# Mutations in a minibinder against an L,D-TPase catalytic domain-containing protein

The target was an L,D-TPase catalytic domain-containing protein from Leptolyngbyaceae.

Target sequence: MLLFIIGGAMVGLGQRNGLDRYAQALQSSAPLDTSAPSEEPAMGPRAYDTRLVVDLSDRVVYLYRHDKIKARYRVAIGQKGWETPQGNFRIKQMIPHPTWQHPLTDEIFPPGLDNPLGDRWIGFAADTTMKIGFHGTREINSIGKAVSHGCLRMTNQNVRSLYEEVSLGTIVTVRP

Starting binder sequence: DLNNPKTREGQIIAFLALLVKIEEKALEILGELIRQGYSKEALKTLTKEYIDTVAEQIERNKHLFQ

Predicted starting complex, target first:
Amino acid sequence: MLLFIIGGAMVGLGQRNGLDRYAQALQSSAPLDTSAPSEEPAMGPRAYDTRLVVDLSDRVVYLYRHDKIKARYRVAIGQKGWETPQGNFRIKQMIPHPTWQHPLTDEIFPPGLDNPLGDRWIGFAADTTMKIGFHGTREINSIGKAVSHGCLRMTNQNVRSLYEEVSLGTIVTVRP
Amino acid sequence: DLNNPKTREGQIIAFLALLVKIEEKALEILGELIRQGYSKEALKTLTKEYIDTVAEQIERNKHLFQ
């Protein structure tokens, strides 16, 4: 289907200020609330004794406390063409019960059954176009698969558990 | 009255305006992904999501054309 067939050429100028929010929501998993992304993350207590290792081959996040594995959680990862970015990051954003806005329709989904982010958002990578983090899902059959647009999906129970074990500034390492 | 959301005609106009907005946003996203060097696979995935989004909106609104 050609893009212009449905909308035609009668479209005027789009909303320019929506592009940054649009790019942030492009992965369908970024939360609507992107307040003050230039804020320096506070360093919570788990920045100093806890680190996360996302192993993309295992499709698991390992939680280390005092350099020992305390927990491991299965995750969905980015699909081909939308690979979860590798490298070393720190948690920059933590939001309980996030609100989500659909990137194409602008439809706003409050916390609840129809919100694809589930119960928690834990963001660790971002630019003007993309936000990557851990979030919940009700689509439990996706866990352990390379099916996302880069975010790491977890069951709601597991993302709630992870949320209690990390802080702003906790190190996140994403490896192959 | 084309601005009246209580008439069938007003509802049709609102639906068409929504399709136009969806197309605008899809083109803006595609342009940004191209500028950032996203792969052909990523562009194909977004195209499918655009098509699926339009199809869902048509399904929700097809009663307006009955």

All structures and outcomes here were computed predictions, not laboratory measurements.

## Step 1: Glu23 to Phe, Glu41 to Tyr

With phenylalanine in place of Glu23 and tyrosine in place of Glu41, the binder ranked lower than the starting design, which served as the reference. Glu23, in helix 1, had hydrogen-bonded to the target backbone at Phe4 and Gly7, while Glu41, in helix 2, had rested against target Lys80. The variant could not be placed reliably, and neither mutation could be blamed individually.

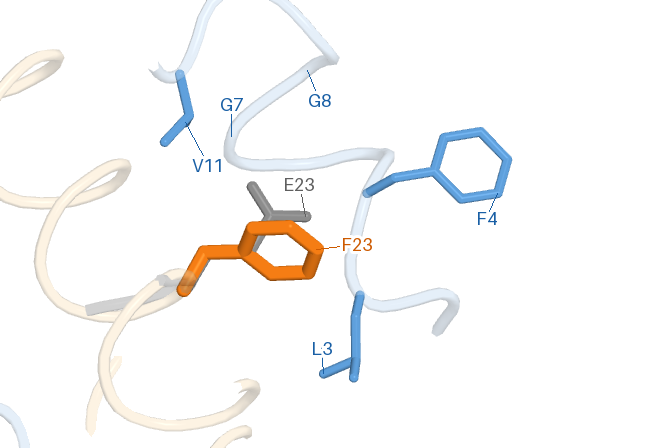
Phenylalanine (orange) in place of Glu23 (gray), overlaid on the earlier pose near target Leu3, Phe4 and Gly7 (blue). Only one of the repeated predictions is pictured each time, with dashes for its possible hydrogen bonds; the text goes by what most predictions agree on, which may be fewer bonds.

## Step 2: Lys25 to Phe, Tyr50 to Asp

Phenylalanine in place of Lys25, paired with aspartate in place of Tyr50, was predicted to diminish binding. Lys25 had lain against target Leu104 and formed a salt bridge with target Asp106; Tyr50 had grazed the same leucine. No dependable pose emerged, perhaps because the bridge was lost or a negative charge now sat near a hydrophobic side chain.

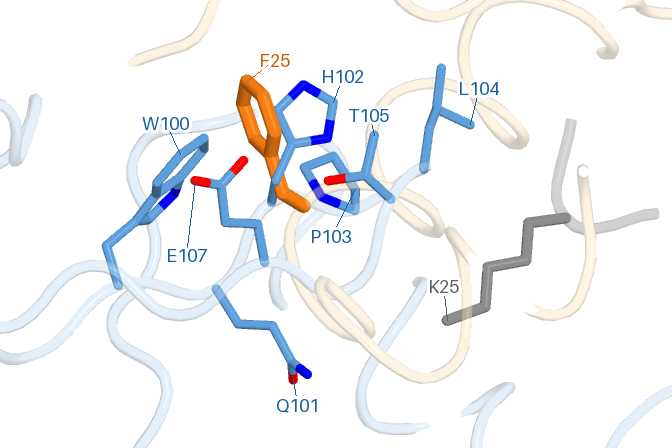
Phenylalanine in place of Lys25, overlaid on the earlier pose near target Pro103, Leu104 and Thr105.

## Step 3: Ala42 to Leu

Leucine in place of Ala42 ranked lower than the reference. The small helix 2 alanine had nestled against target Gly81 and Trp82. With leucine the binding mode became uncertain, suggesting that this target loop left little room for a larger side chain.

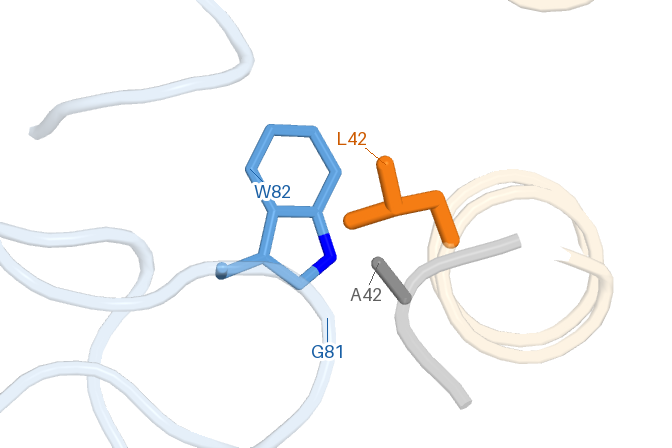
Leucine in place of Ala42, beside target Gly81 and Trp82.

## Step 4: Glu24 to Ser, Lys25 to Val

Predicted binding diminished with serine in place of Glu24 and valine in place of Lys25. Glu24 had made no consistent contact, whereas Lys25 had engaged target Leu104 and Asp106. The binder's placement became unreliable. Removing the lysine was a plausible cause, though both new residues also tend to favor helices less.

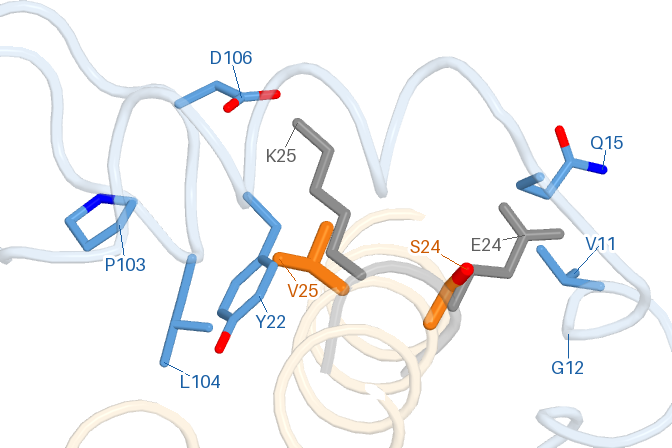
Valine in place of Lys25 and serine in place of Glu24, with target residues including Leu104 and Asp106.

## Step 5: Ala26 to Val, Ala42 to Tyr

A variant with valine in place of Ala26 and tyrosine in place of Ala42 ranked lower, leaving the starting design as the reference. Ala26 had only brushed target Leu104, while Ala42 had fitted against target Gly81 and Trp82. No clear binding mode was found. Crowding at position 42 would agree with the leucine result, but valine may have contributed.

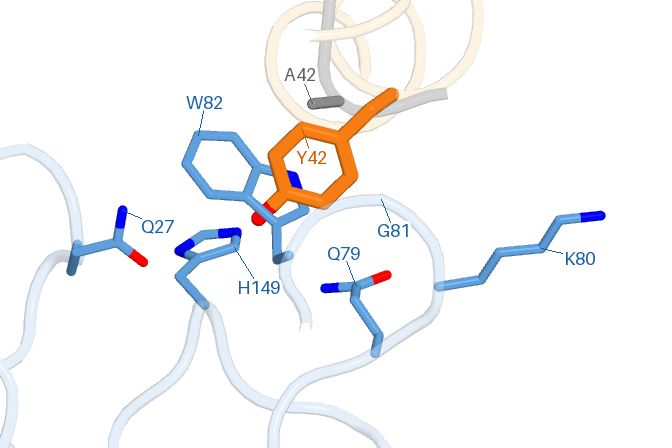
Tyrosine in place of Ala42, overlaid on the earlier pose near target Lys80, Gly81 and Trp82.

## Step 6: Ala26 to Phe

Phenylalanine in place of Ala26 was predicted to boost binding, and this design became the reference. Like alanine, the ring made only glancing contact with target Leu104. The binder shifted, and its Lys25 and Leu27 lost their packing against target Asp106 and Leu3, respectively. These contacts did not explain the gain.

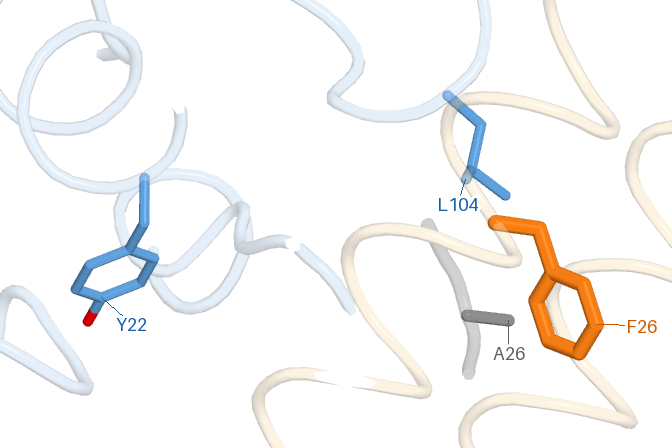
Phenylalanine in place of Ala26, near target Tyr22 and Leu104.

## Step 7: Lys25 to Phe, Gln36 to Tyr

The binder ranked far lower with phenylalanine in place of Lys25 and tyrosine in place of Gln36. In the reference, Lys25 still formed its salt bridge with target Asp106, and Gln36 hydrogen-bonded to target Thr129. Exchanging both polar side chains for aromatic rings may explain why no trustworthy pose remained.

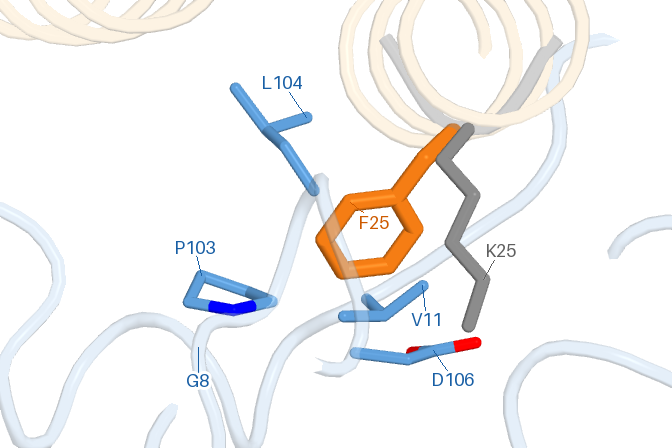
Phenylalanine in place of Lys25, overlaid on the earlier pose near target Leu104 and Asp106.

## Step 8: Asn3 to Glu, Glu28 to Lys

Glutamate in place of Asn3 and lysine in place of Glu28 left the ranking about level and were not kept. Neither the loop position 3 nor the helical position 28 held the target steadily, before or after. A shifted pose added a hydrogen bond from binder Glu23 to the backbone of target Leu3 and brought binder Glu49 against target Tyr22, without evident benefit.

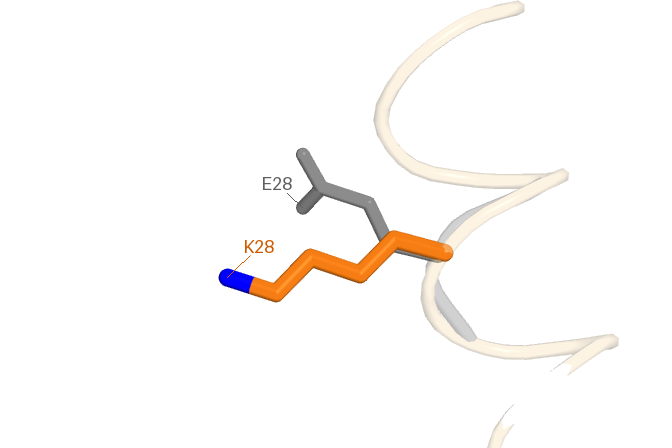
Lysine in place of Glu28, with the old binder overlaid on the new pose and no target residue close enough to draw.

## Step 9: Glu32 to Phe, Thr45 to Tyr

Together, phenylalanine in place of Glu32 and tyrosine in place of Thr45 were predicted to diminish binding sharply. Glu32 had skimmed target Leu19, and Thr45 had lightly touched target Gln79, Trp82 and His149. The variant had no reliable placement, so light contact may not have meant room for large rings.

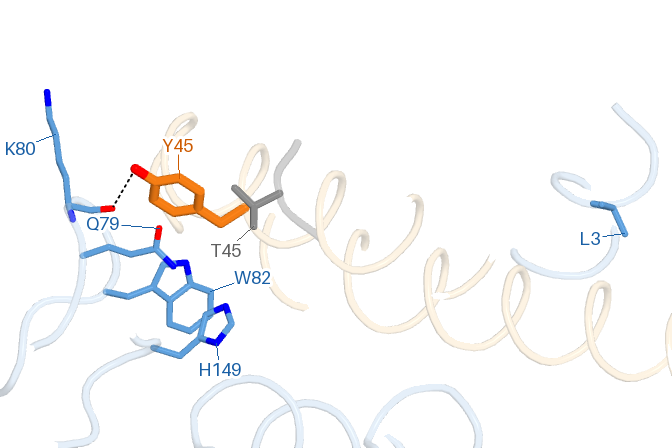
Tyrosine in place of Thr45, near target Gln79, Trp82 and His149.

## Step 10: Lys21 to Arg

Arginine in place of Lys21 made little difference to predicted binding and was not adopted. The helix 1 lysine had formed a salt bridge with target Asp106, whereas arginine found no lasting partner in the shifted pose. That particular bridge therefore seemed dispensable.

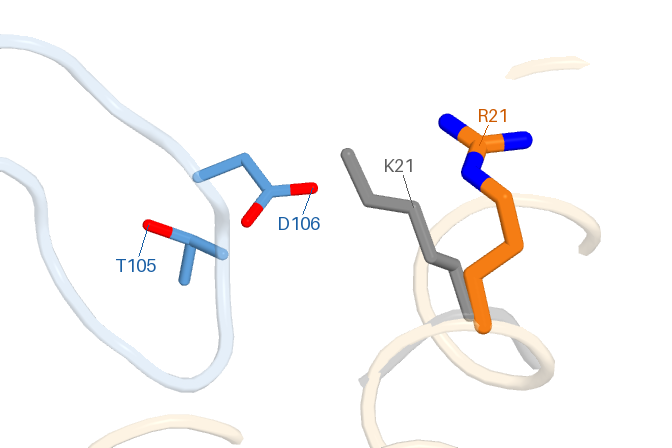
Arginine in place of Lys21, near target Thr105 and Asp106.

## Step 11: Lys21 to Leu

With leucine in place of Lys21, the design ranked lower. The bridge to target Asp106 gave way to faint contact with target Leu104 and Thr105, although the binder moved and settled its Glu41 against target Lys80 and its Thr45 against target Trp82. Since arginine had lost the bridge harmlessly, positive charge or polarity here may have mattered more than the bridge itself.

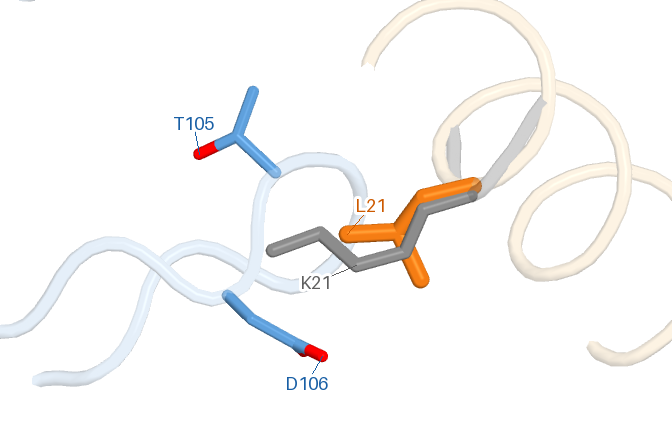
Leucine in place of Lys21, near target Thr105 and Asp106, with the old binder overlaid on the new pose.

## Step 12: Glu32 to Ala, Leu46 to Phe

Alanine in place of Glu32 and phenylalanine in place of Leu46 were predicted to boost binding greatly, and both entered the reference. Position 32 traded a light touch on target Leu19 for one on target Thr129. Leu46 had lacked a consistent contact, but Phe46 just reached target Leu26, Trp82 and Leu104.

As the pose changed, binder Lys25 regained its packing against target Asp106, and binder Thr45 hydrogen-bonded to target Trp82. The new ring may have suited its hydrophobic neighbors, but neither mutation was tested alone.

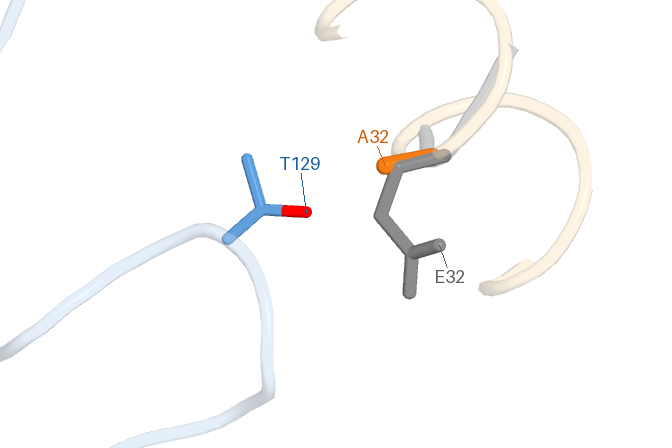
Alanine in place of Glu32, near target Thr129, with the old binder overlaid on the new pose.

## Step 13: Gly10 to Glu, Lys21 to Arg

The ranking held about steady with glutamate in place of Gly10 and arginine in place of Lys21, so the reference stayed. Position 10 had no persistent target contact with either residue. Arginine again gave up the bridge to target Asp106 in a shifted pose, at no apparent cost.

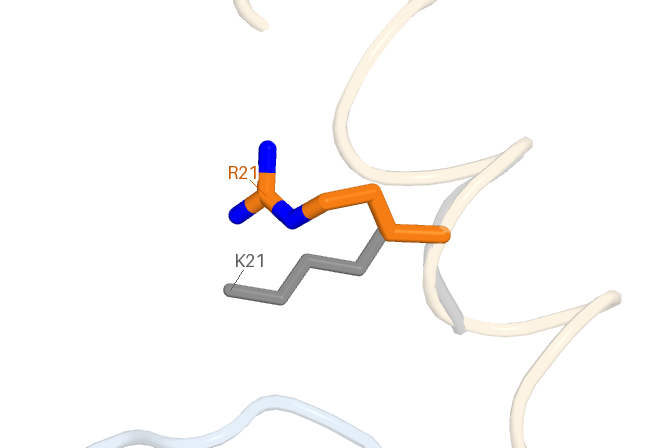
Arginine in place of Lys21, with the old binder overlaid on the new pose and no target residue within drawing range.

## Step 14: Glu23 to Arg, Arg35 to Lys

Carrying arginine in place of Glu23 and lysine in place of Arg35, the binder ranked higher and became the reference. Glu23 had by then only grazed target Leu3 and Phe4. Arg23 made no stable contact, nor did position 35 before or after. The pose moved, but the contacts offered no explanation for the improvement.

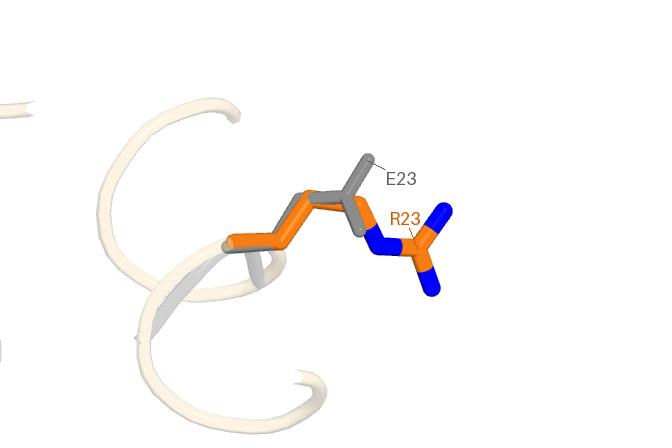
Arginine in place of Glu23, with the old binder overlaid on the new pose and no target residue near enough to show.

## Step 15: Ile22 to Met, Tyr50 to Asn

Methionine in place of Ile22, combined with asparagine in place of Tyr50, ranked far lower. Ile22 had pressed against target Leu104 and Thr105, and Tyr50 had lightly met that leucine from helix 2. The complex could no longer be modelled with confidence, possibly because the pair disrupted the hydrophobic surface around target Leu104.

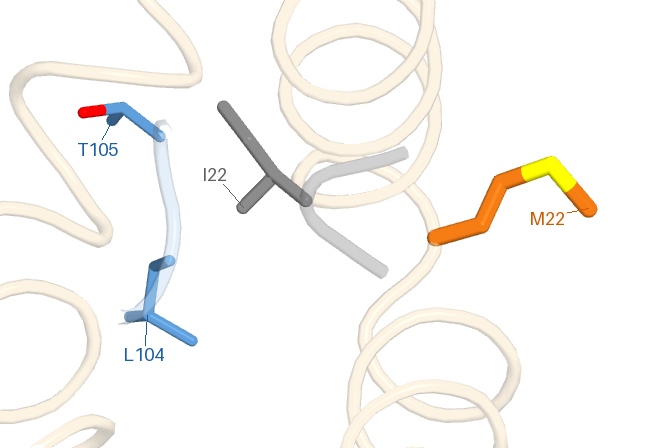
Methionine in place of Ile22, overlaid on the earlier pose beside target Leu104 and Thr105.

## Step 16: Glu28 to Ser, Tyr38 to Lys

Predicted binding was essentially unchanged by serine in place of Glu28 and lysine in place of Tyr38, and neither was retained. Position 28 still had no regular partner. In the binder's loop, Tyr38 had leaned on target Trp82 and Met130; lysine kept only the tryptophan contact, which its long aliphatic stem could plausibly supply. In the altered pose, binder Lys21 also stopped packing against target Asp106.

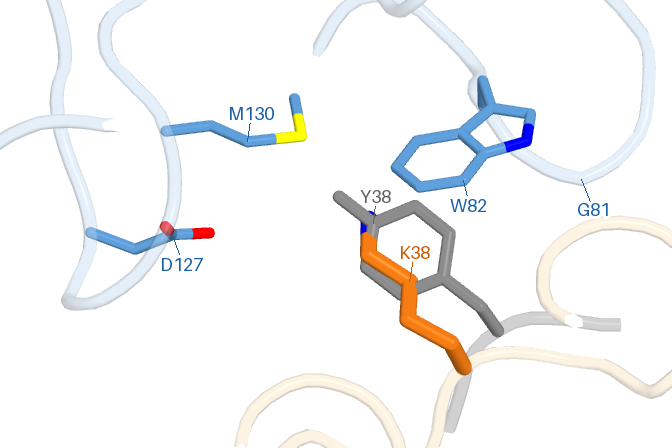
Lysine in place of Tyr38, near target Trp82, Asp127 and Met130.

## Step 17: Ile29 to Trp

Tryptophan in place of Ile29 ranked about even with the reference and was not carried forward. Isoleucine had brushed target Pro103 and Leu104. With the binder repositioned, tryptophan lay against target Leu26 and hydrogen-bonded to the backbone of target Pro103, yet these firmer contacts brought no predicted advantage.

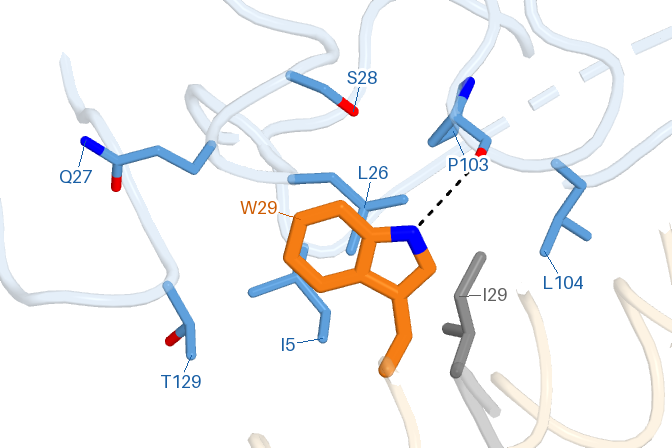
Tryptophan in place of Ile29, near target Leu26, Pro103 and Leu104.

## The final design

The design from step 14 was the best overall and ranked far higher than the start, with a confidently predicted interface. It carried arginine in place of Glu23, phenylalanine in place of Ala26, alanine in place of Glu32, lysine in place of Arg35 and phenylalanine in place of Leu46.

Final binder sequence: DLNNPKTREGQIIAFLALLVKIREKFLEILGALIKQGYSKEALKTFTKEYIDTVAEQIERNKHLFQ

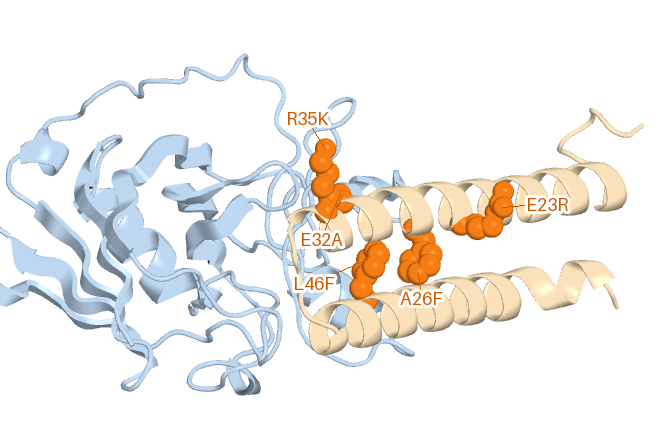
The whole final complex, with the target pale blue, the binder pale orange and side chains that differ from the start as orange spheres.

## What this target wants from a binder

The predictions favored hydrophobic packing around two target loop residues, Leu104 and Trp82, bordered by polar contacts. Binder Ile22, Thr53 and Lys25 met target Leu104, while binder Lys21 and Lys25 formed salt bridges with target Asp106. Position 21 accepted lysine or arginine. Every replacement of Lys25 ranked lower, though each came with another mutation.

Around target Trp82, the favored binder offered hydrophobic Leu33, small Ala42, hydrogen-bonding Thr45 and aromatic Phe46, with tyrosine or lysine at position 38. Binder Glu41 rested on target Lys80, and binder Gln36 and Glu49 hydrogen-bonded to target Thr128 and His149, respectively. Binder Phe26 was favored on its own, whereas Ala32 with Phe46, and Arg23 with Lys35, were tested and favored as pairs.

The predictions argued against bulk at binder position 42 and leucine at 21. They also disfavored large rings at both 32 and 45, and methionine at 22 combined with asparagine at 50.